The target is an HTH LytTR-type domain-containing protein from Paenibacillus.

Target sequence: MHLYTIDTLTVSKDELGTLGLVSVKVQDIIIIKSLSEKKRIIIHTLTDVYYTMGTLVYWETALNSSGYNFLVLDRSEMINQDKVILLNPKTGDAYFERIVNKQSKKCGVAYHRVKDFVEFMLKYNPEIQLM

Starting binder sequence: MIKEEIYTNKYGTQLIFRKEGNKFRLLIRFAPTSRASAARVKSEEELERLKRRWVRKFGFKLEKEVE

Structure prediction before any mutation:
């Protein structure tokens, strides 16, 4: 049984918030990136990008304490582990949709960590397909 | 009671093999300041097999044991 304490985040559609705030379902979030020198967080869904403030450490802690399973890949990126559908075992790229193309969003680890990442992800979710 | 063995490799990746009663977990941490992410493991035998394979195959060394 998965119990989430929150369902949505209130975030902006542009970096400066000039377009106001919108609600984004956490279950639609696939990748979160940090621009640490700007204290800016970039939130990706399959089709869209949103913005908020903070640090990657804060958002990892907050989201995972709320029942989600985000995995930090390096100091600037984390993925929603439950949304990974395809994994390239040679490059370590994780994809979040079944049919990928050049525009598909992806995220991965540094080359020297690829084997560790791939083996962990397959243990985490055996249903992930290898490319 | 929670028992953990923490392994690291030369790149700073941490693997944690955790026993918590009848629950077994493999955890990984790629960034030193992040929380480790966990996968469930079905049995103590599977956890030990994963530990042997991972340590041998990926160059991890025991860093710390916690009880």
């Amino acid at each position: 049984m998965h119990l989430y304490t929150i369902d949505t985040l209130t975030v902006s559609k542009d970096e400066l918030g000039t377009l106001g705030l919108v609600s984004v379902k956490v279950q639609d979030i696939i990748i979160i990136k940090s621009l640490s020198e700007k204290k800016r967080i970039i939130i990706h869904t399959l089709t869209d990008v949103y913005y908020t403030m903070g640090t990657l450490v804060y958002w990892e802690t907050a989201l995972n304490s709320s029942g989600y399973n985000f995995l930090v890949l390096d100091r600037s990126e984390m993925i929603n582990q439950d949304k990974v559908i395809l994994l390239n075992p040679k490059t370590g790229d994780a994809y979040f949709e079944r049919i990928v193309n050049k525009q598909s969003k992806k995220c991965g680890v540094a080359y020297h960590r690829v084997k560790d990442f791939v083996e962990f992800m397959l243990k985490y979710n055996p249903e992930i397909q290898l490319m | 009671m929670i028992k953990e063995e923490i392994y690291t490799n030369k790149y700073g990746t941490q693997l944690i093999f955790r026993k918590e009663g009848n629950k077994f977990r493999l955890l990984i941490r790629f960034a030193p300041t992040s929380r480790a992410s966990a996968a469930r493991v079905k049995s103590e035998e599977e956890l030990e097999r994963l530990k042997r394979r991972w340590v041998r195959k990926f160059g991890f060394k025991l860093e710390k044991e916690v009880e």

All structures and changes in binding described here are computed predictions, unconfirmed by experiment.

## Step 1: Thr33

What follows from mutating the binder's threonine 33 to alanine?

Predicted binding is stronger, and the variant becomes the incumbent, the design to build on and beat. Either loop residue only grazes target Val57, and alanine also brushes Glu60. Binder Arg35 gains packing against target Asn64, so the smaller side chain may help the loop settle.

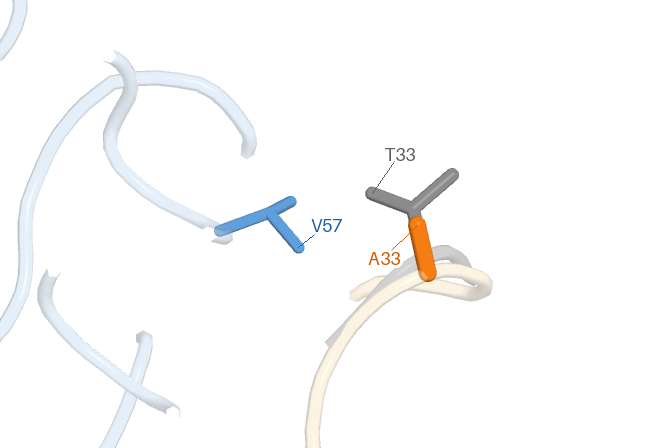
Threonine 33 to alanine near target Val57, with the old side chain gray, the new one orange and the target blue. In every panel, a dashed line is a polar contact in that particular model; only those that persist from model to model count as bonds in the text.

## Step 2: Ser34, Ala38, Trp54

How does the binder fare with serine 34 to lysine, alanine 38 to isoleucine and tryptophan 54 to methionine?

It scores far below the incumbent and cannot be placed reliably. The binder's helical Trp54 normally covers target Asp116, Glu119 and Phe120, while its Ser34 rests on target Val72. Losing the broad ring is a plausible cost, though no mutation is isolated.

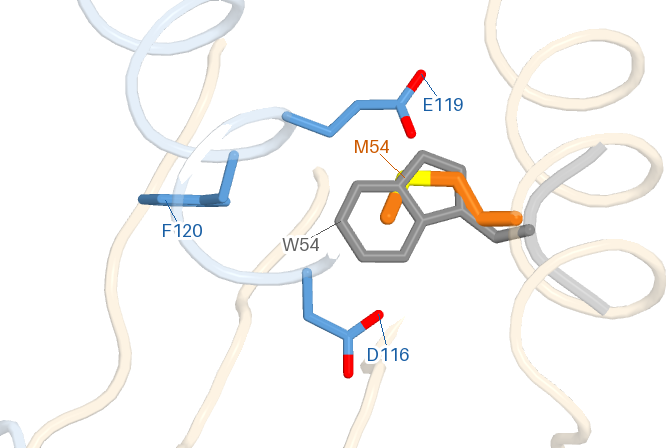
Tryptophan 54 to methionine, laid onto the earlier pose, with target Asp116, Glu119 and Phe120.

## Step 3: Thr13, Ile28

What about threonine 13 to serine with isoleucine 28 to valine?

The pair is predicted to weaken binding greatly, leaving the pose uncertain. In the incumbent's strands, Ile28 lies against target Phe120, and Thr13 skims target Arg113 and Asp116. Each mutation removes just one carbon, suggesting a close fit at one or both sites.

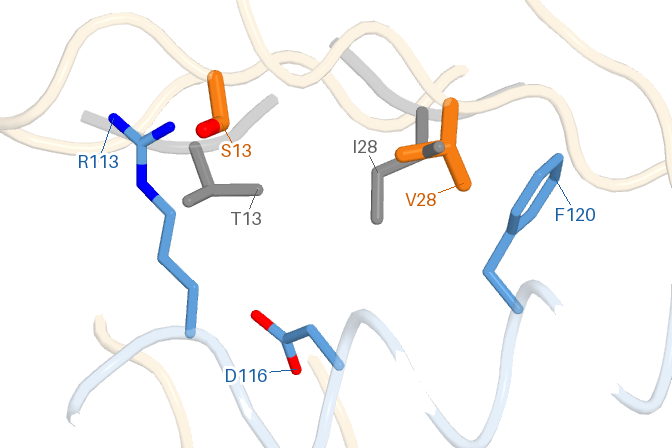
Isoleucine 28 to valine and threonine 13 to serine, with target Arg113, Asp116 and Phe120.

## Step 4: Ala33, Trp54

Does alanine 33 to leucine, with tryptophan 54 to glycine, help or hurt?

It is expected to hurt badly, and no dependable complex emerges. Glycine offers nothing to replace the ring against target Asp116, Glu119 and Phe120, and may also loosen the binder's helix.

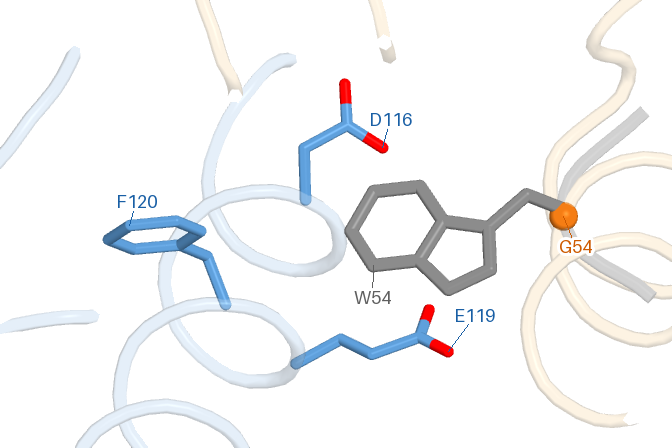
Tryptophan 54 to glycine, with target Asp116, Glu119 and Phe120.

## Step 5: Ala38, Phe58

What comes of alanine 38 to valine and phenylalanine 58 to glutamate?

Predicted binding is weaker, with no trustworthy pose. Binder Phe58 sits against target Lys115, Asp116 and Glu119, so a glutamate there may be repelled by the acidic residues.

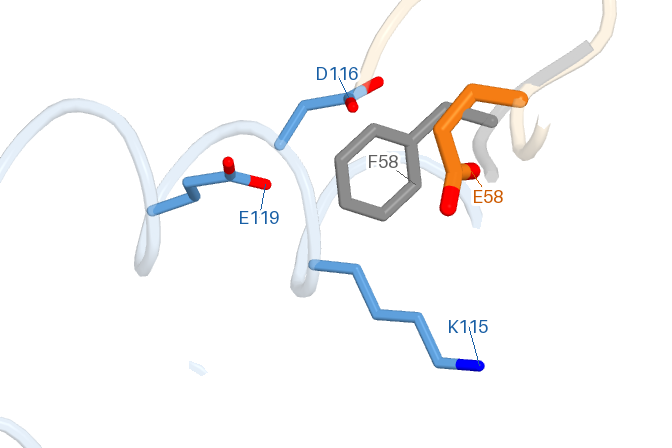
Phenylalanine 58 to glutamate, with target Lys115, Asp116 and Glu119.

## Step 6: Ser37, Phe60

How do serine 37 to valine and phenylalanine 60 to serine affect the design?

Together they are predicted to be very harmful, and the new contacts are unresolved. Valine lacks the hydroxyl that hydrogen-bonds binder Ser37 to target Gln81, while serine lacks the ring that binder Phe60 lays on target Asp116. Either loss could matter.

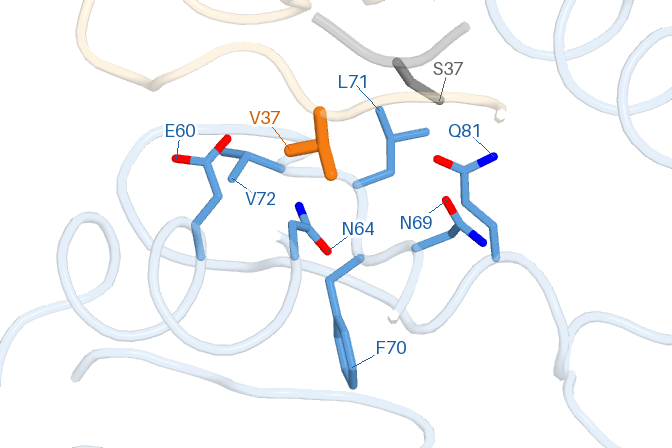
Serine 37 to valine, with target residues including Leu71, Val72 and Gln81.

## Step 7: Ala33, Ser37, Ala38, Phe58

What if alanine 33 to tyrosine, serine 37 to isoleucine, alanine 38 to isoleucine and phenylalanine 58 to aspartate come together?

The variant scores far below the incumbent, without a credible pose. Earlier suspects recur: the hydroxyl facing target Gln81 disappears, and an acid arrives near target Asp116 and Glu119.

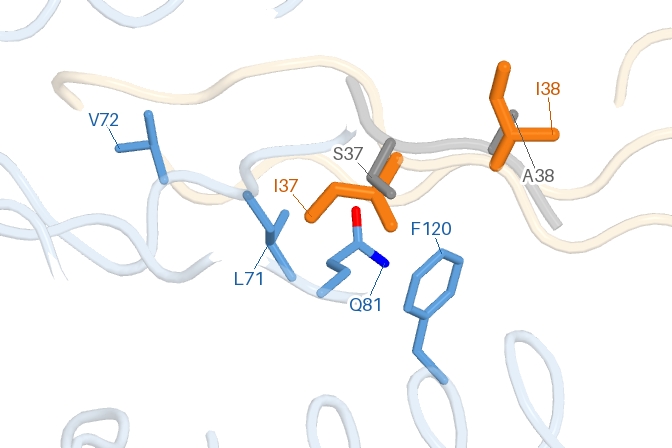
Serine 37 and alanine 38 to isoleucine, laid onto the earlier pose, with target Leu71, Val72, Gln81 and Phe120.

## Step 8: Arg35, Arg53

Which way do arginine 35 to glutamine and arginine 53 to lysine move the design?

They are predicted to strengthen binding, and both are kept. Binder Gln35 preserves the packing and backbone hydrogen bond with target Glu60, and hydrogen-bonds to Asn64, which arginine only lay against. Binder Lys53 retains the salt bridge to target Glu119, making the new bond the likelier explanation.

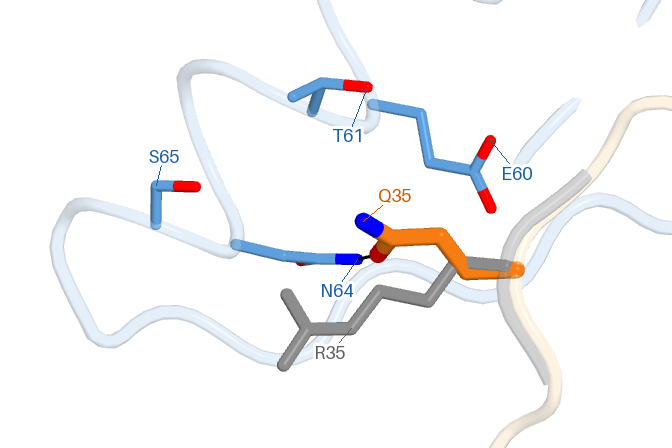
Arginine 35 to glutamine, with target Glu60, Thr61, Asn64 and Ser65.

## Step 9: Glu46, Leu50, Phe60

What is the effect of glutamate 46 to lysine, leucine 50 to valine and phenylalanine 60 to leucine?

Predicted binding is much weaker, and placement is uncertain. Target Lys123 normally forms a salt bridge with binder Glu46 and leans on binder Leu50, so reversing the charge probably brings repulsion. The ring against target Asp116 also goes.

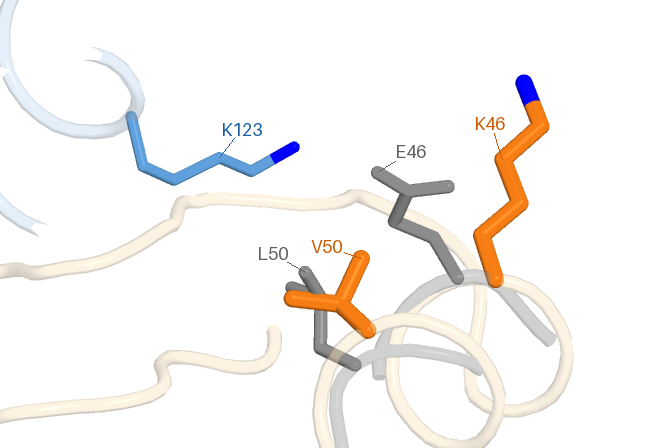
Glutamate 46 to lysine and leucine 50 to valine, laid onto the earlier pose, with target Lys123.

## Step 10: Ala31, Gln35, Ala38

Where do alanine 31 to valine, glutamine 35 to threonine and alanine 38 to phenylalanine leave the design?

It scores far below the incumbent. Binder Val31 adds contact with target Val72, but the shorter Thr35 bonds to target Glu60 instead of Asn64, and bulky Phe38 makes only glancing contacts. Binder Thr13 also loses a hydrogen bond to target Arg113. The lost bonds may outweigh the gains.

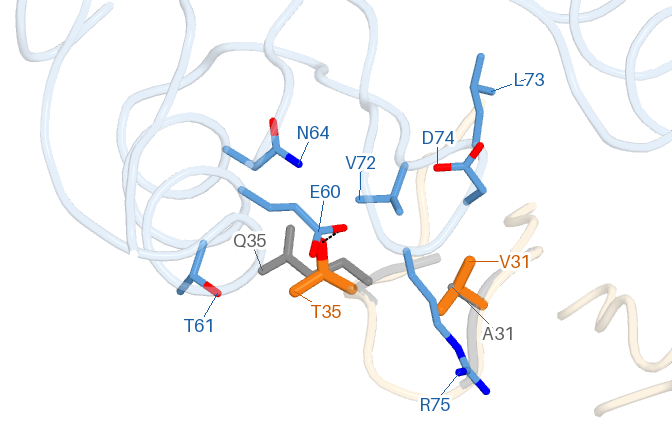
Glutamine 35 to threonine and alanine 31 to valine, with target residues including Glu60, Asn64, Val72 and Asp74.

## Step 11: Tyr11, Thr13, Leu50

What happens with tyrosine 11 to asparagine, threonine 13 to valine and leucine 50 to asparagine?

These are expected to hurt severely, and yield no reliable pose. Valine cannot reproduce threonine's hydrogen bond to target Arg113, and polar asparagines probably pack less well against target His112 and Lys123 than tyrosine and leucine do.

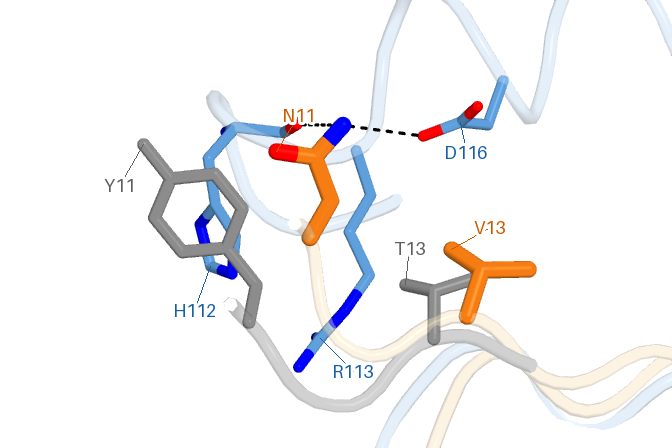
Tyrosine 11 to asparagine and threonine 13 to valine, with target His112, Arg113 and Asp116.

## Step 12: Ala31, Phe58

How does alanine 31 to tyrosine fare alongside phenylalanine 58 to lysine?

The pair is predicted to be helpful and joins the incumbent. Tyrosine extends alanine's contact with target Asp74 to Val72 and Arg75, and binder Trp54 gains a hydrogen bond to target Asp116. Lysine gives up close packing on target Lys115, but its charge may suit neighboring Asp116 better than the acids tried earlier.

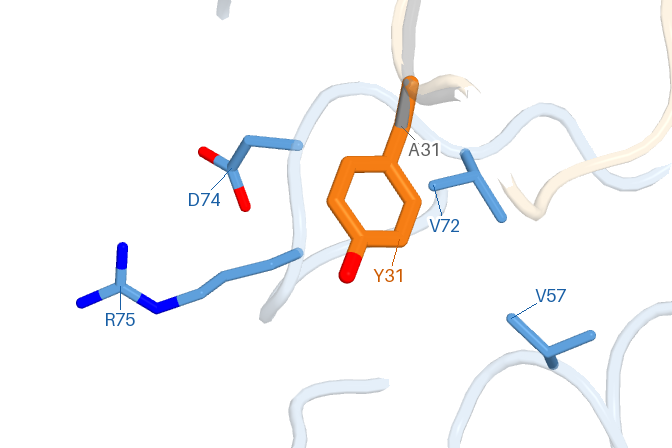
Alanine 31 to tyrosine, with target Val57, Val72, Asp74 and Arg75.

## Step 13: Tyr31, Pro32, Trp54, Phe60

What results from tyrosine 31 to proline, proline 32 to glycine, tryptophan 54 to tyrosine and phenylalanine 60 to tyrosine?

Predicted binding is stronger, and all four carry forward. The binder's loop changes its grip: Pro31 meets target Arg113, Ala33 replaces Ser34 against target Val72, and Ser34 hydrogen-bonds to target Glu60. Binder Tyr54 trades tryptophan's broad packing and bond to target Asp116 for a hydrogen bond to Glu119, while binder Tyr60 now bonds to Asp116. These gains apparently also offset the bonds to target Arg113 lost by binder Tyr11 and Thr13.

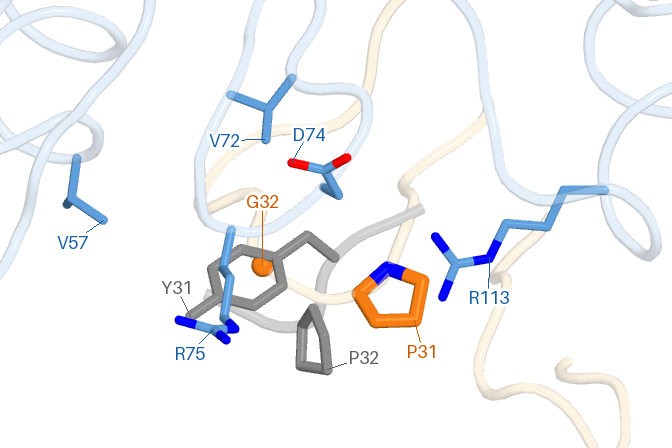
Tyrosine 31 to proline and proline 32 to glycine, with target Val57, Val72, Asp74, Arg75 and Arg113.

## Step 14: Leu15, Leu26, Lys42

What do leucine 15 to alanine, leucine 26 to phenylalanine and lysine 42 to glutamate do?

They are expected to help, and all enter the incumbent. Binder Phe26 rests against target Phe120, which leucine scarcely reaches, so aromatic packing is a plausible cause. Binder positions 15 and 42 make no lasting target contact before or after, though indirect effects remain possible.

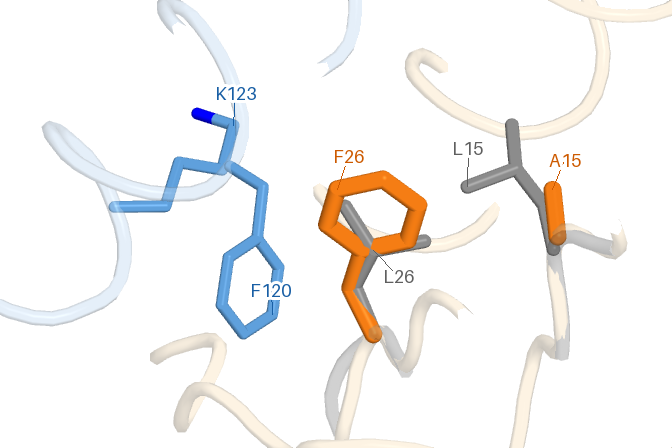
Leucine 26 to phenylalanine and leucine 15 to alanine, with target Phe120 and Lys123.

## Step 15: Pro31, Ala33

How does the design respond to proline 31 to methionine and alanine 33 to lysine?

Its predicted binding is far weaker. Binder Met31 contacts target Asp74 in place of Arg113, Lys33 leaves target Val72, and Ser34 loses its backbone bond to target Glu60. The loop arrangement from step 13 seems to unravel.

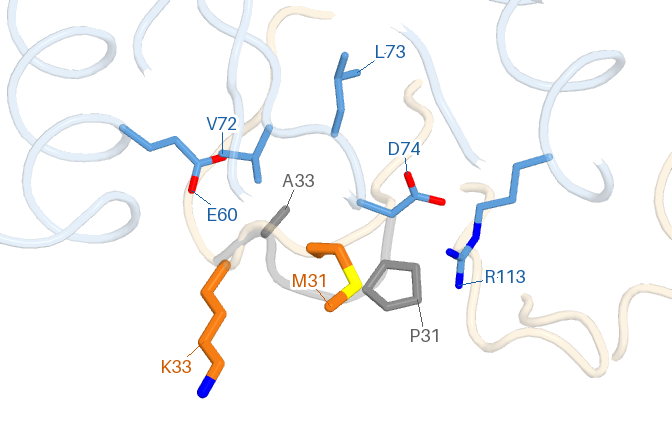
Proline 31 to methionine and alanine 33 to lysine, with target residues including Glu60, Val72, Asp74 and Arg113.

## Step 16: Phe30, Ser34, Ala39, Tyr54

What about phenylalanine 30 to methionine, serine 34 to glutamine, alanine 39 to glycine and tyrosine 54 to phenylalanine?

This set is predicted to weaken binding sharply. In the binder, Met30 gains target Val72 but loses Leu71 and Arg113, and Gly39 hardly reaches target Phe120, Lys123 and Tyr124. The hydroxyl bonds to target Glu60 and Glu119 vanish too. New contacts elsewhere, including a backbone bond to target Lys123, apparently cannot compensate.

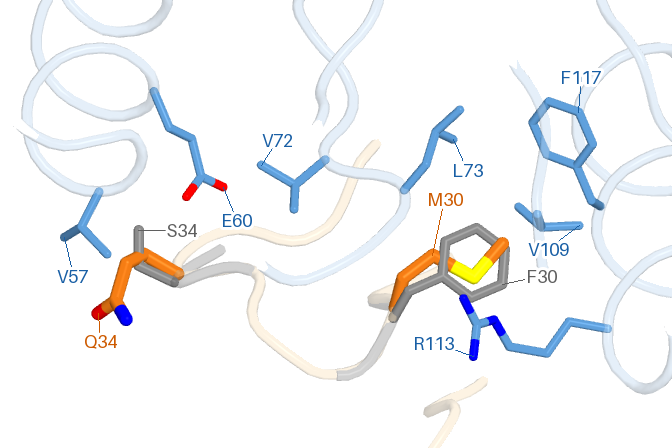
Phenylalanine 30 to methionine and serine 34 to glutamine, with target residues including Glu60, Leu73, Arg113 and Phe117.

## Step 17: Phe26, Ser34, Ala39

How do phenylalanine 26 to leucine, serine 34 to glutamine and alanine 39 to phenylalanine compare with the incumbent?

The variant scores far below it. Binder Leu26 loses target Phe120, and Gln34 exchanges a side-chain bond to target Glu60 for one to Thr61. Binder Phe39 keeps alanine's partners but may act as a wedge, since binder Ile28 parts from target Asp116, and Phe30 from target Leu73 and Arg113.

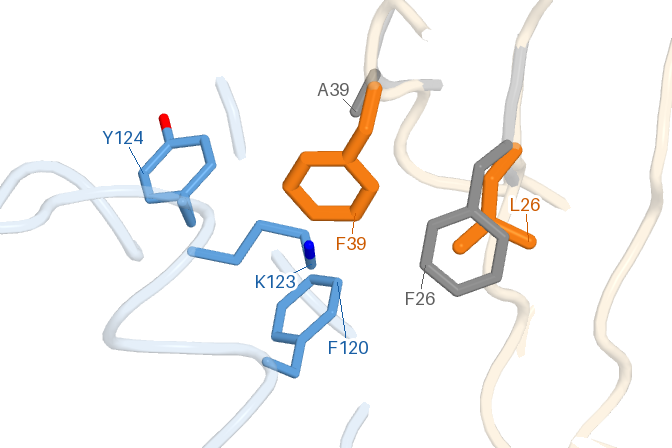
Alanine 39 to phenylalanine and phenylalanine 26 to leucine, with the old binder laid onto the new pose beside target Phe120, Lys123 and Tyr124.

## Step 18: Phe30, Tyr60

What follows from phenylalanine 30 to isoleucine and tyrosine 60 to methionine?

The pair is predicted to be highly harmful, leaving no convincing pose. Isoleucine probably cannot fill the ring's place among target Leu71, Leu73, Arg113 and Phe117, and methionine has no hydroxyl for target Asp116.

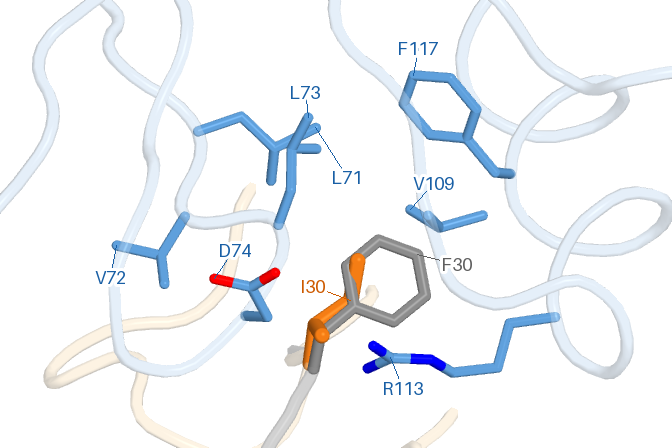
Phenylalanine 30 to isoleucine, with target residues including Leu71, Leu73, Arg113 and Phe117.

## What the target wants

The best design overall comes from step 14, with a confidently modelled interface and much stronger predicted binding than the start.

Final binder sequence: MIKEEIYTNKYGTQAIFRKEGNKFRFLIRFPGASQASAARVESEEELERLKRKYVRKKGYKLEKEVE

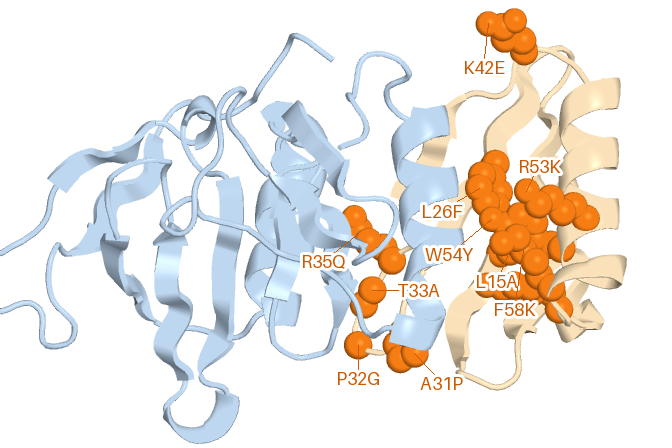
The final complex, with the target pale blue, the binder pale orange and side chains that differ from the start as orange spheres.

Because most mutations come in groups, individual preferences are inferences. The predictions favor a hydrophobic center, with binder Phe30 against target Leu71, Leu73 and Phe117, and binder Phe26, Ile28 and a small Ala39 around target Phe120. They also favor a compact binder loop of Pro31, Gly32 and Ala33.

Around that center, they favor matched polar groups. Hydroxyls on binder Ser34, Ser37, Tyr54 and Tyr60 meet target Glu60, Gln81, Glu119 and Asp116, respectively, and the amide of binder Gln35 meets target Asn64. Binder Glu46, Lys53 and Lys58 form salt bridges with target Lys123, Glu119 and Asp116.

The predictions disfavor binders that lose the rings at 30, 54 or 60, enlarge the small residues at 33, 34 or 37 to 39, or place an acid at 58 or a positive charge at 46.